Mutations in a minibinder against endoribonuclease YbeY

The starting design is an 83-residue minibinder that rests three helices and its tail against the bacterial endoribonuclease YbeY. All structures and outcomes here are computed predictions, not laboratory measurements.

Target sequence: MSVEITDEQDIPIDIDCLRSCLQSALGRVGMPDAEVSVLLTGDSRMAELNQTYRDLPETTDVLSFPMEDNLGEPFGCLLGDIVISVPTARQQAAEGLQNEVESLALHGLLHLLGHDHEAEGWESWNIALKELVSDE

Starting design: SFSDFDKVFFLVRMMGYKDKELVNLLLKEIEKVRKSGLNKKEQLLEVLKVVLKRYENISSYRAKRIAAFAHDVANGEAKVYGH

Co-folded model of the target and the binder:
């Protein structure tokens, strides 16, 4: 299983849909075997993380914790972690909470993939990944 | 600013473990292997052993992630991106 999701907050999110969204995105970028985790959390935990790692005292909607290298076995391709504040996602959602959480997860994934300073094609990939999620 | 201990502990908590002793063991092992002449993969394998000795039933992903992140933090190489 390449996507591991931990939900520690109370607002309902369709976890299977979120997992499928990220798995499809990984397949599209040619990394179907990459490993990534998602933590769905609240504003209190997010503020702690944002303070700890970015020295910012407020909450935010998404943080990404990349791993840089494909180290081969046993480590494989560990992309890293995506942390989403579901209350913040709800507050800013324009087209529904589930869609916003999936959009934030895709943005977080792009950040995990963009540790390379060559960013050409990033905007196109972001658009392509969002279209994959919407099916509309 | 948060210490290496605090940064590693927050990831260990993200992986589902409230285990400050593990964090101390990881940082001690990383200090040891940094001085050993081992390459990065060899250092990570030694750090991974610390996690696996502590938790027999931990998932492969979580063990690898804890070891790799702790190593990056201790070497000043951990990164975070925000929206």
């Amino acid at each position: 299983m390449s996507v591991e999701i931990t939900d520690e907050q109370d607002i309902p999110i369709d976890i299977d849909c979120l997992r499928s969204c990220l798995q499809s995105a990984l397949g599209r970028v040619g990394m179907p075997d990459a490993e990534v985790s998602v933590l769905l959390t609240g504003d209190s935990r997010m503020a702690e993380l944002n303070q700890t790692y970015r020295d910012l005292p407020e909450t935010t909607d998404v943080l990404s914790f990349p791993m840089e290298d494909n180290l081969g076995e046993p480590f494989g391709c560990l992309l890293g972690d995506i942390v989403i504040s579901v209350p913040t996602a709800r507050q800013q959602a324009a087209e529904g909470l589930q869609n916003e959480v999936e959009s934030l997860a895709l943005h977080g994934l792009l950040h995990l993939l963009g540790h390379d300073h060559e960013a050409e094609g990033w905007e196109s990939w972001n658009i392509a990944l969002k279209e994959l999620v919407s099916d509309e | 600013s948060f210490s290496d201990f605090d940064k590693v502990f927050f990831l260990v908590r993200m992986m589902g473990y409230k285990d400050k002793e593990l964090v101390n063991l990881l940082l001690k092992e990383i200090e040891k292997v940094r001085k050993s002449g081992l390459n990065k993969k060899e250092q990570l394998l030694e750090v991974l052993k610390v996690v696996l000795k502590r938790y027999e039933n931990i998932s492969s992903y979580r063990a690898k992630r804890i070891a790799a992140f702790a190593h990056d933090v201790a070497n000043g190489e951990a990164k975070v991106y925000g929206h």

Binder helix 1 lies against target T52 and Y53, helix 3 meets the target loop around F75, and helix 4 crosses the strands bearing target S37, F65 and D81. The tail runs alongside target V62 and S64. Each step compares one mutation with the reference, the best design so far, initially the starting design.

Problem 1. If G to Y at position 82 goes into the binder, is the complex more or less stable?

Solution. About equally stable, by prediction. The tail glycine skims target R54, V62, L63 and H111. Tyrosine settles against R54, but binder H83 loses its backbone hydrogen bond with target V62, perhaps cancelling the gain.

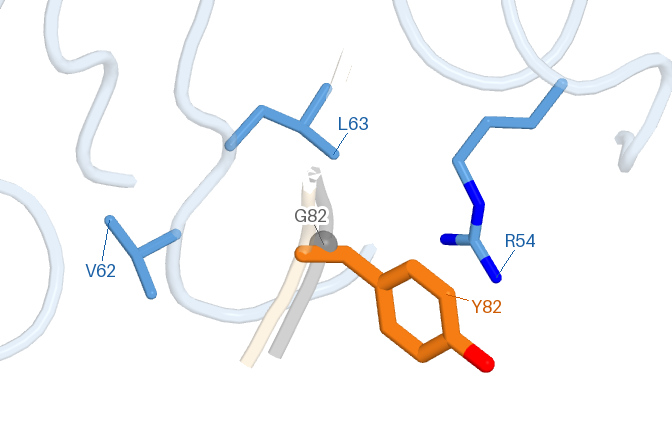
G to Y at position 82, with the old residue gray, the new orange, and target R54, V62 and L63 blue. Only one of the repeated predictions is pictured each time, with dashes for its possible hydrogen bonds; only those that persist from model to model count as bonds in the text.

Problem 2. How does binding shift with D to V at position 72?

Solution. It is not expected to shift. The helix 4 aspartate only grazes target M67 and valine finds no lasting partner, so little seems at stake.

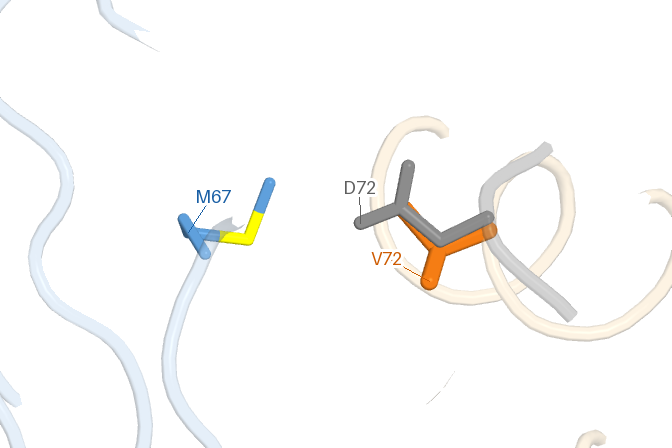
D to V at position 72, with target M67.

Problem 3. Does L to K at position 11 give a stronger binder, a weaker binder or no change?

Solution. No predicted change. Leucine in helix 1 brushes target Y53 and D81, whereas lysine forms a salt bridge with D81. The cost of taking a charge out of water may offset that pairing.

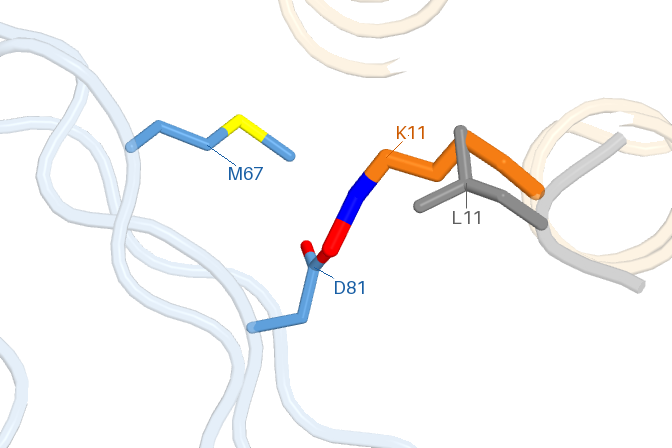
L to K at position 11, with target M67 and D81.

Problem 4. True or false: with L to P at position 48, the design binds less tightly than the reference.

Solution. True, it is predicted to bind less tightly. Leucine rests on target F75, while the proline variant cannot be placed reliably on the target. Proline lacks a backbone amide hydrogen and may distort helix 3. Leucine stays.

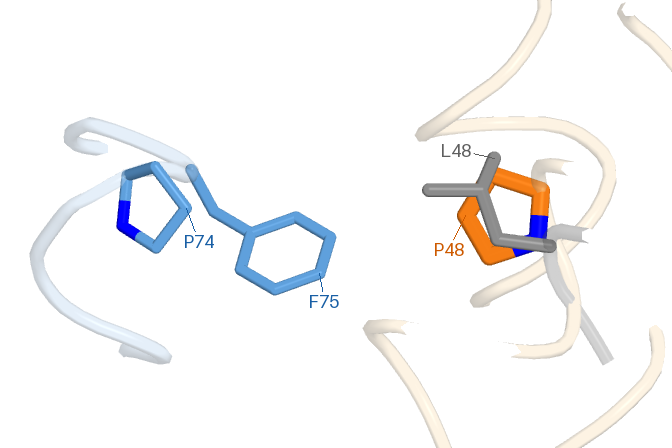
L to P at position 48, with target P74 and F75.

Problem 5. Is the complex more or less stable with L to V at position 11?

Solution. Modelled stability is about equal. The shorter valine gives up leucine's glancing contacts with target Y53 and D81, which probably contribute little.

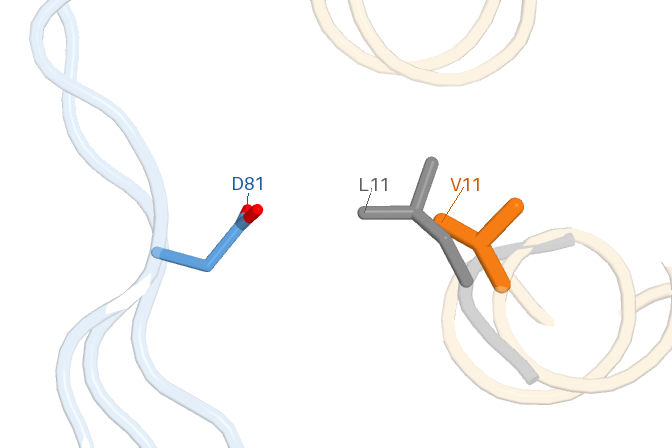
L to V at position 11, with target D81.

Problem 6. What happens to binding with K to H at position 40?

Solution. Predicted binding holds steady. This helix 3 residue trades a salt bridge with target D69 for packing and a hydrogen bond with target E68, which binder K79 releases. The exchange appears roughly even.

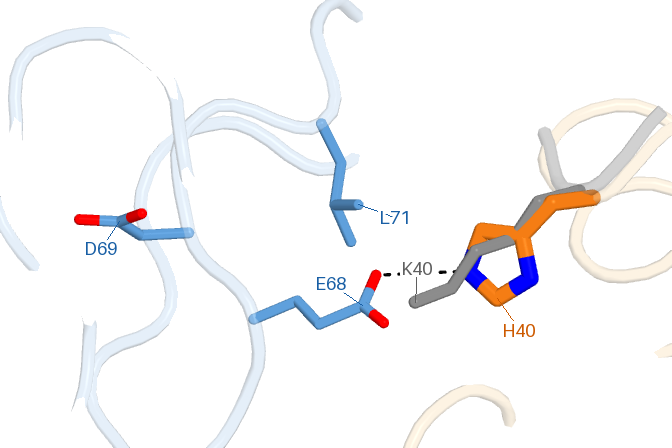
K to H at position 40, with target E68, D69 and L71.

Problem 7. Sort M to L at position 14: stronger, weaker or no change?

Solution. No change is predicted. Methionine reaches from helix 1 to target L39, D81 and V83. Leucine keeps only L39, but its similar hydrophobic bulk may suffice.

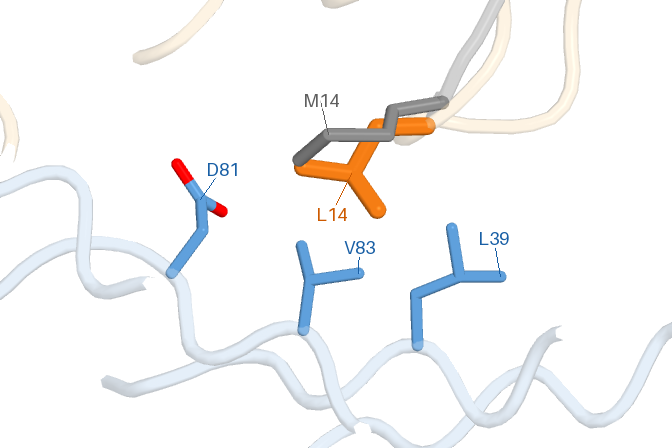
M to L at position 14, with target L39, D81 and V83.

Problem 8. True or false: L to V at position 44 loosens binding relative to the reference.

Solution. False; predicted binding is far tighter, and this variant becomes the reference. Both side chains lie against target L71 and F75, so local contacts do not explain the gain. The smaller valine may let helix 3 settle differently: elsewhere, binder R65 gains a hydrogen bond to the target P66 backbone and binder D72 meets target E68, though other contacts lapse.

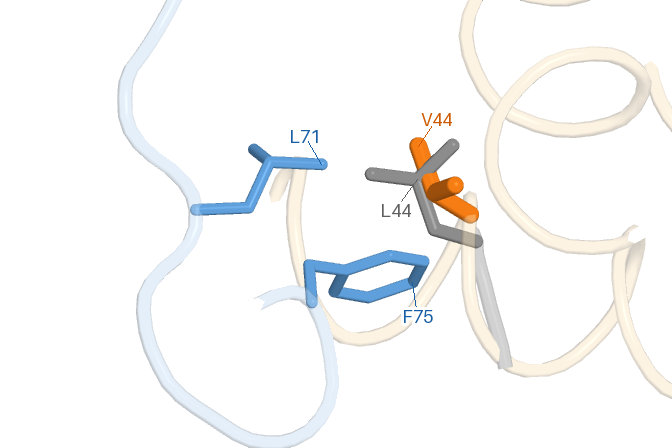
L to V at position 44, with target L71 and F75.

Problem 9. If the binder takes R to D at position 13, is the complex more or less stable?

Solution. More stable, by prediction, and the mutation joins V44 in the reference. Arginine in helix 1 holds a positive charge near target R45, whereas aspartate forms a salt bridge with it. Turning repulsion into attraction is the likely benefit.

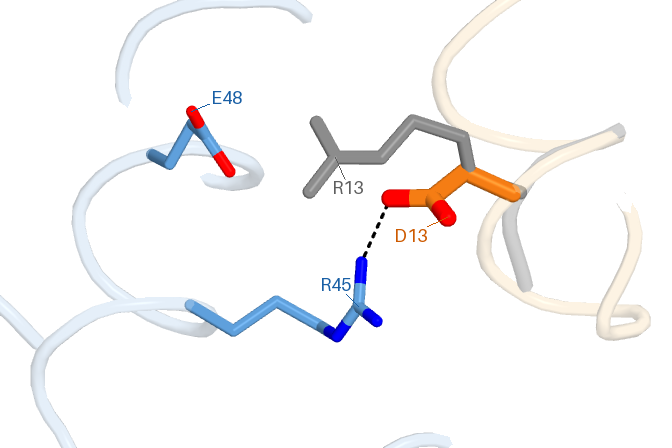
R to D at position 13, with target R45 and E48.

Problem 10. How does binding shift with L to F at position 11?

Solution. It is predicted to strengthen greatly, and F11 joins V44 and D13 in the reference. Where leucine hardly reaches the target, phenylalanine presses against target F65 and D81, and its backbone hydrogen-bonds to target Y53. Binder M15 also comes to rest on D81. The ring probably fills space that leucine, valine and lysine leave open.

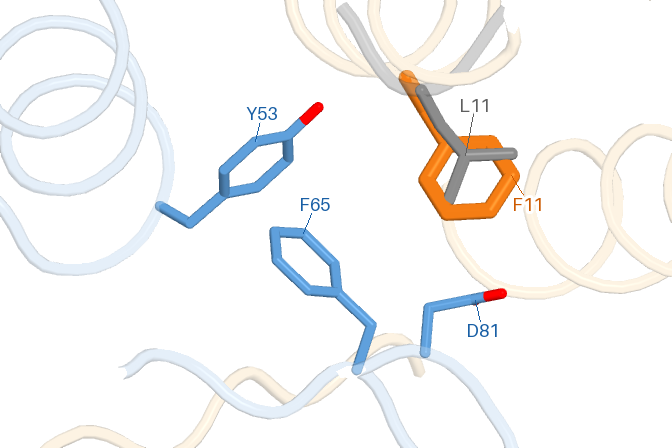
L to F at position 11, with target Y53, F65 and D81.

Problem 11. Is Y to Q at position 81 strengthening, weakening or neutral?

Solution. Neutral, as modelled. This tail position loses tyrosine's contact with target P66, but glutamine meets target H111 and hydrogen-bonds to target H115. Both keep the backbone pairing with target S64, which may matter more than the side chain.

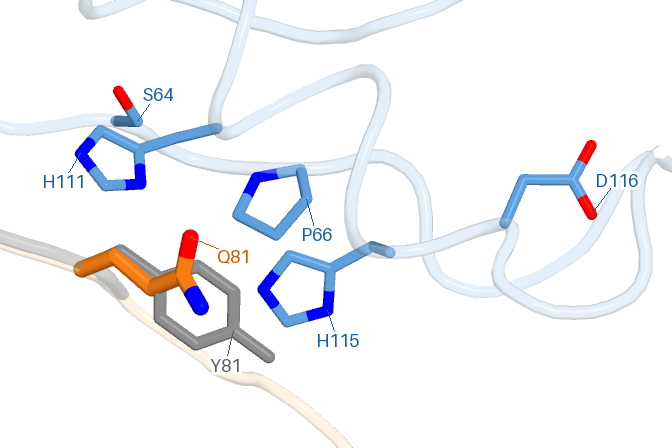
Y to Q at position 81, with target S64, P66, H111 and H115.

Problem 12. True or false: R to L at position 65 gives a weaker binder than the reference.

Solution. True, predicted binding is far weaker, so arginine stays. From helix 4 it forms a salt bridge with target D81 and a hydrogen bond to the target F65 backbone. Leucine touches target M67, L78 and G80 but can make neither polar link, and binder Y61 also loses its hydrogen bond to D81. Hydrophobic packing apparently cannot replace this network.

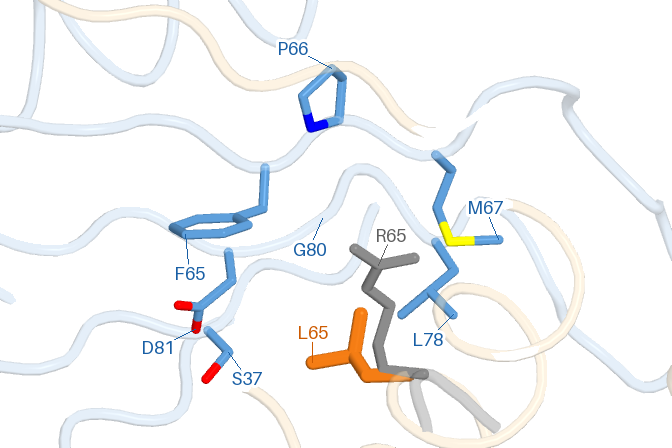
R to L at position 65, with target F65, M67, L78, G80 and D81.

Problem 13. Does L to A at position 45 make the complex more or less stable?

Solution. Computed stability is about the same. Leucine in helix 3 covers target P74 and F75, and alanine only F75. Binder K41 now also leans on F75, possibly compensating.

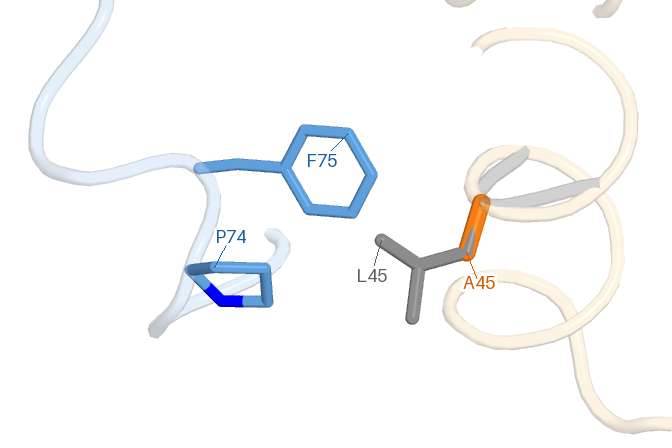
L to A at position 45, with target P74 and F75.

Problem 14. How does binding respond to K to M at position 79?

Solution. No shift is expected. Both tail residues lie against target E68 and hydrogen-bond to it through their backbone, while methionine adds contact with target H115. The positive charge seems dispensable.

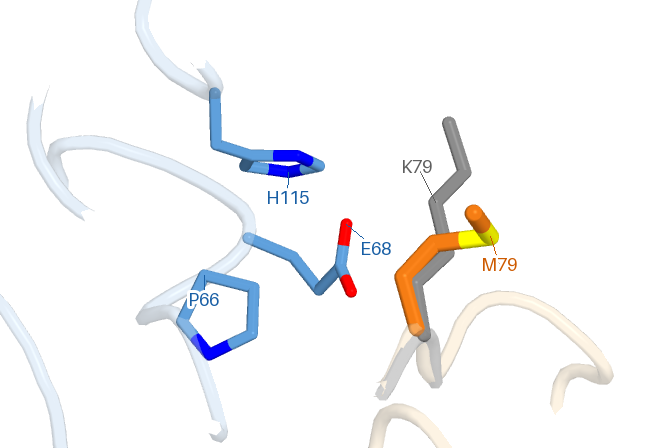
K to M at position 79, with target P66, E68 and H115.

Problem 15. Where does A to G at position 78 belong: stronger, weaker or no change?

Solution. No change in predicted binding. Either residue only grazes target E68, so the lost methyl group probably does little at the interface.

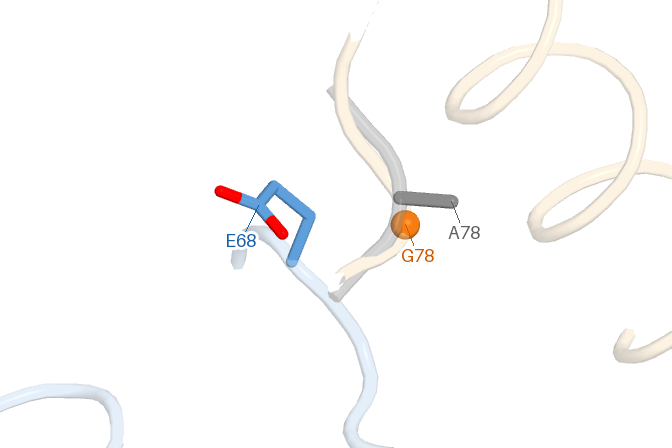
A to G at position 78, with target E68.

Problem 16. True or false: with Y to W at position 61, the design binds less tightly than the reference.

Solution. False; predicted binding is roughly equal, and the reference stands. Tyrosine in helix 4 lies across target E35, V36, S37 and L78, hydrogen-bonding to target D81 and the backbones of S37 and G80. Tryptophan rests on just target E4 and S37, without those bonds. The contacts do not explain why this costs so little.

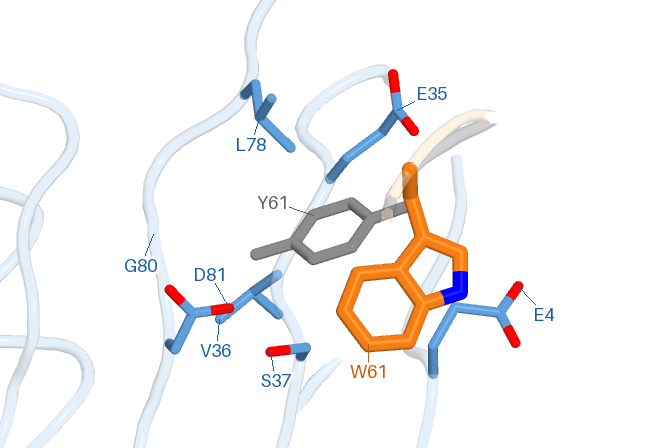
Y to W at position 61, with target E4, E35, V36, S37, L78, G80 and D81.

The best design carries L to F at position 11, R to D at position 13 and L to V at position 44, and is predicted to bind far better than the start.

Final design: SFSDFDKVFFFVDMMGYKDKELVNLLLKEIEKVRKSGLNKKEQVLEVLKVVLKRYENISSYRAKRIAAFAHDVANGEAKVYGH

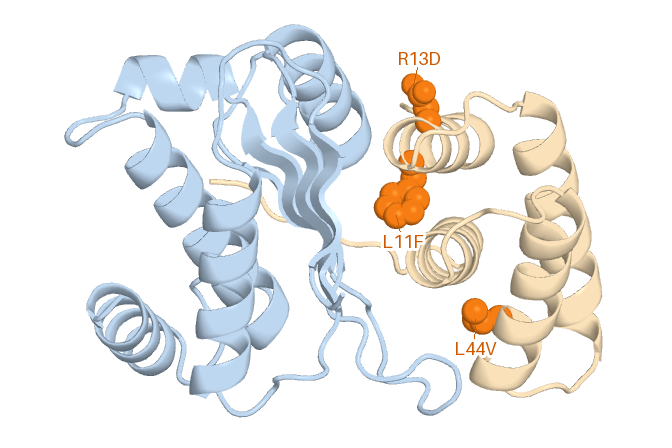
The final complex, with the target pale blue, the binder pale orange and side chains that differ from the start as orange spheres.

Against YbeY, the predictions favor an interface built around target Y53, F65 and D81, met by an aromatic ring at binder position 11 and arginine at 65. They prefer an acidic residue at binder position 13, facing target R45. Against the target's F75 loop, they favor compact valine at binder position 44, with leucine retained at 48.

Binder positions 14, 40, 45, 61, 72, 78, 79, 81 and 82 each tolerate the one alternative tried, without predicted benefit. The choices to avoid, by these predictions, are proline at position 48 in helix 3, a positive charge beside target R45, and a purely hydrophobic replacement for binder R65.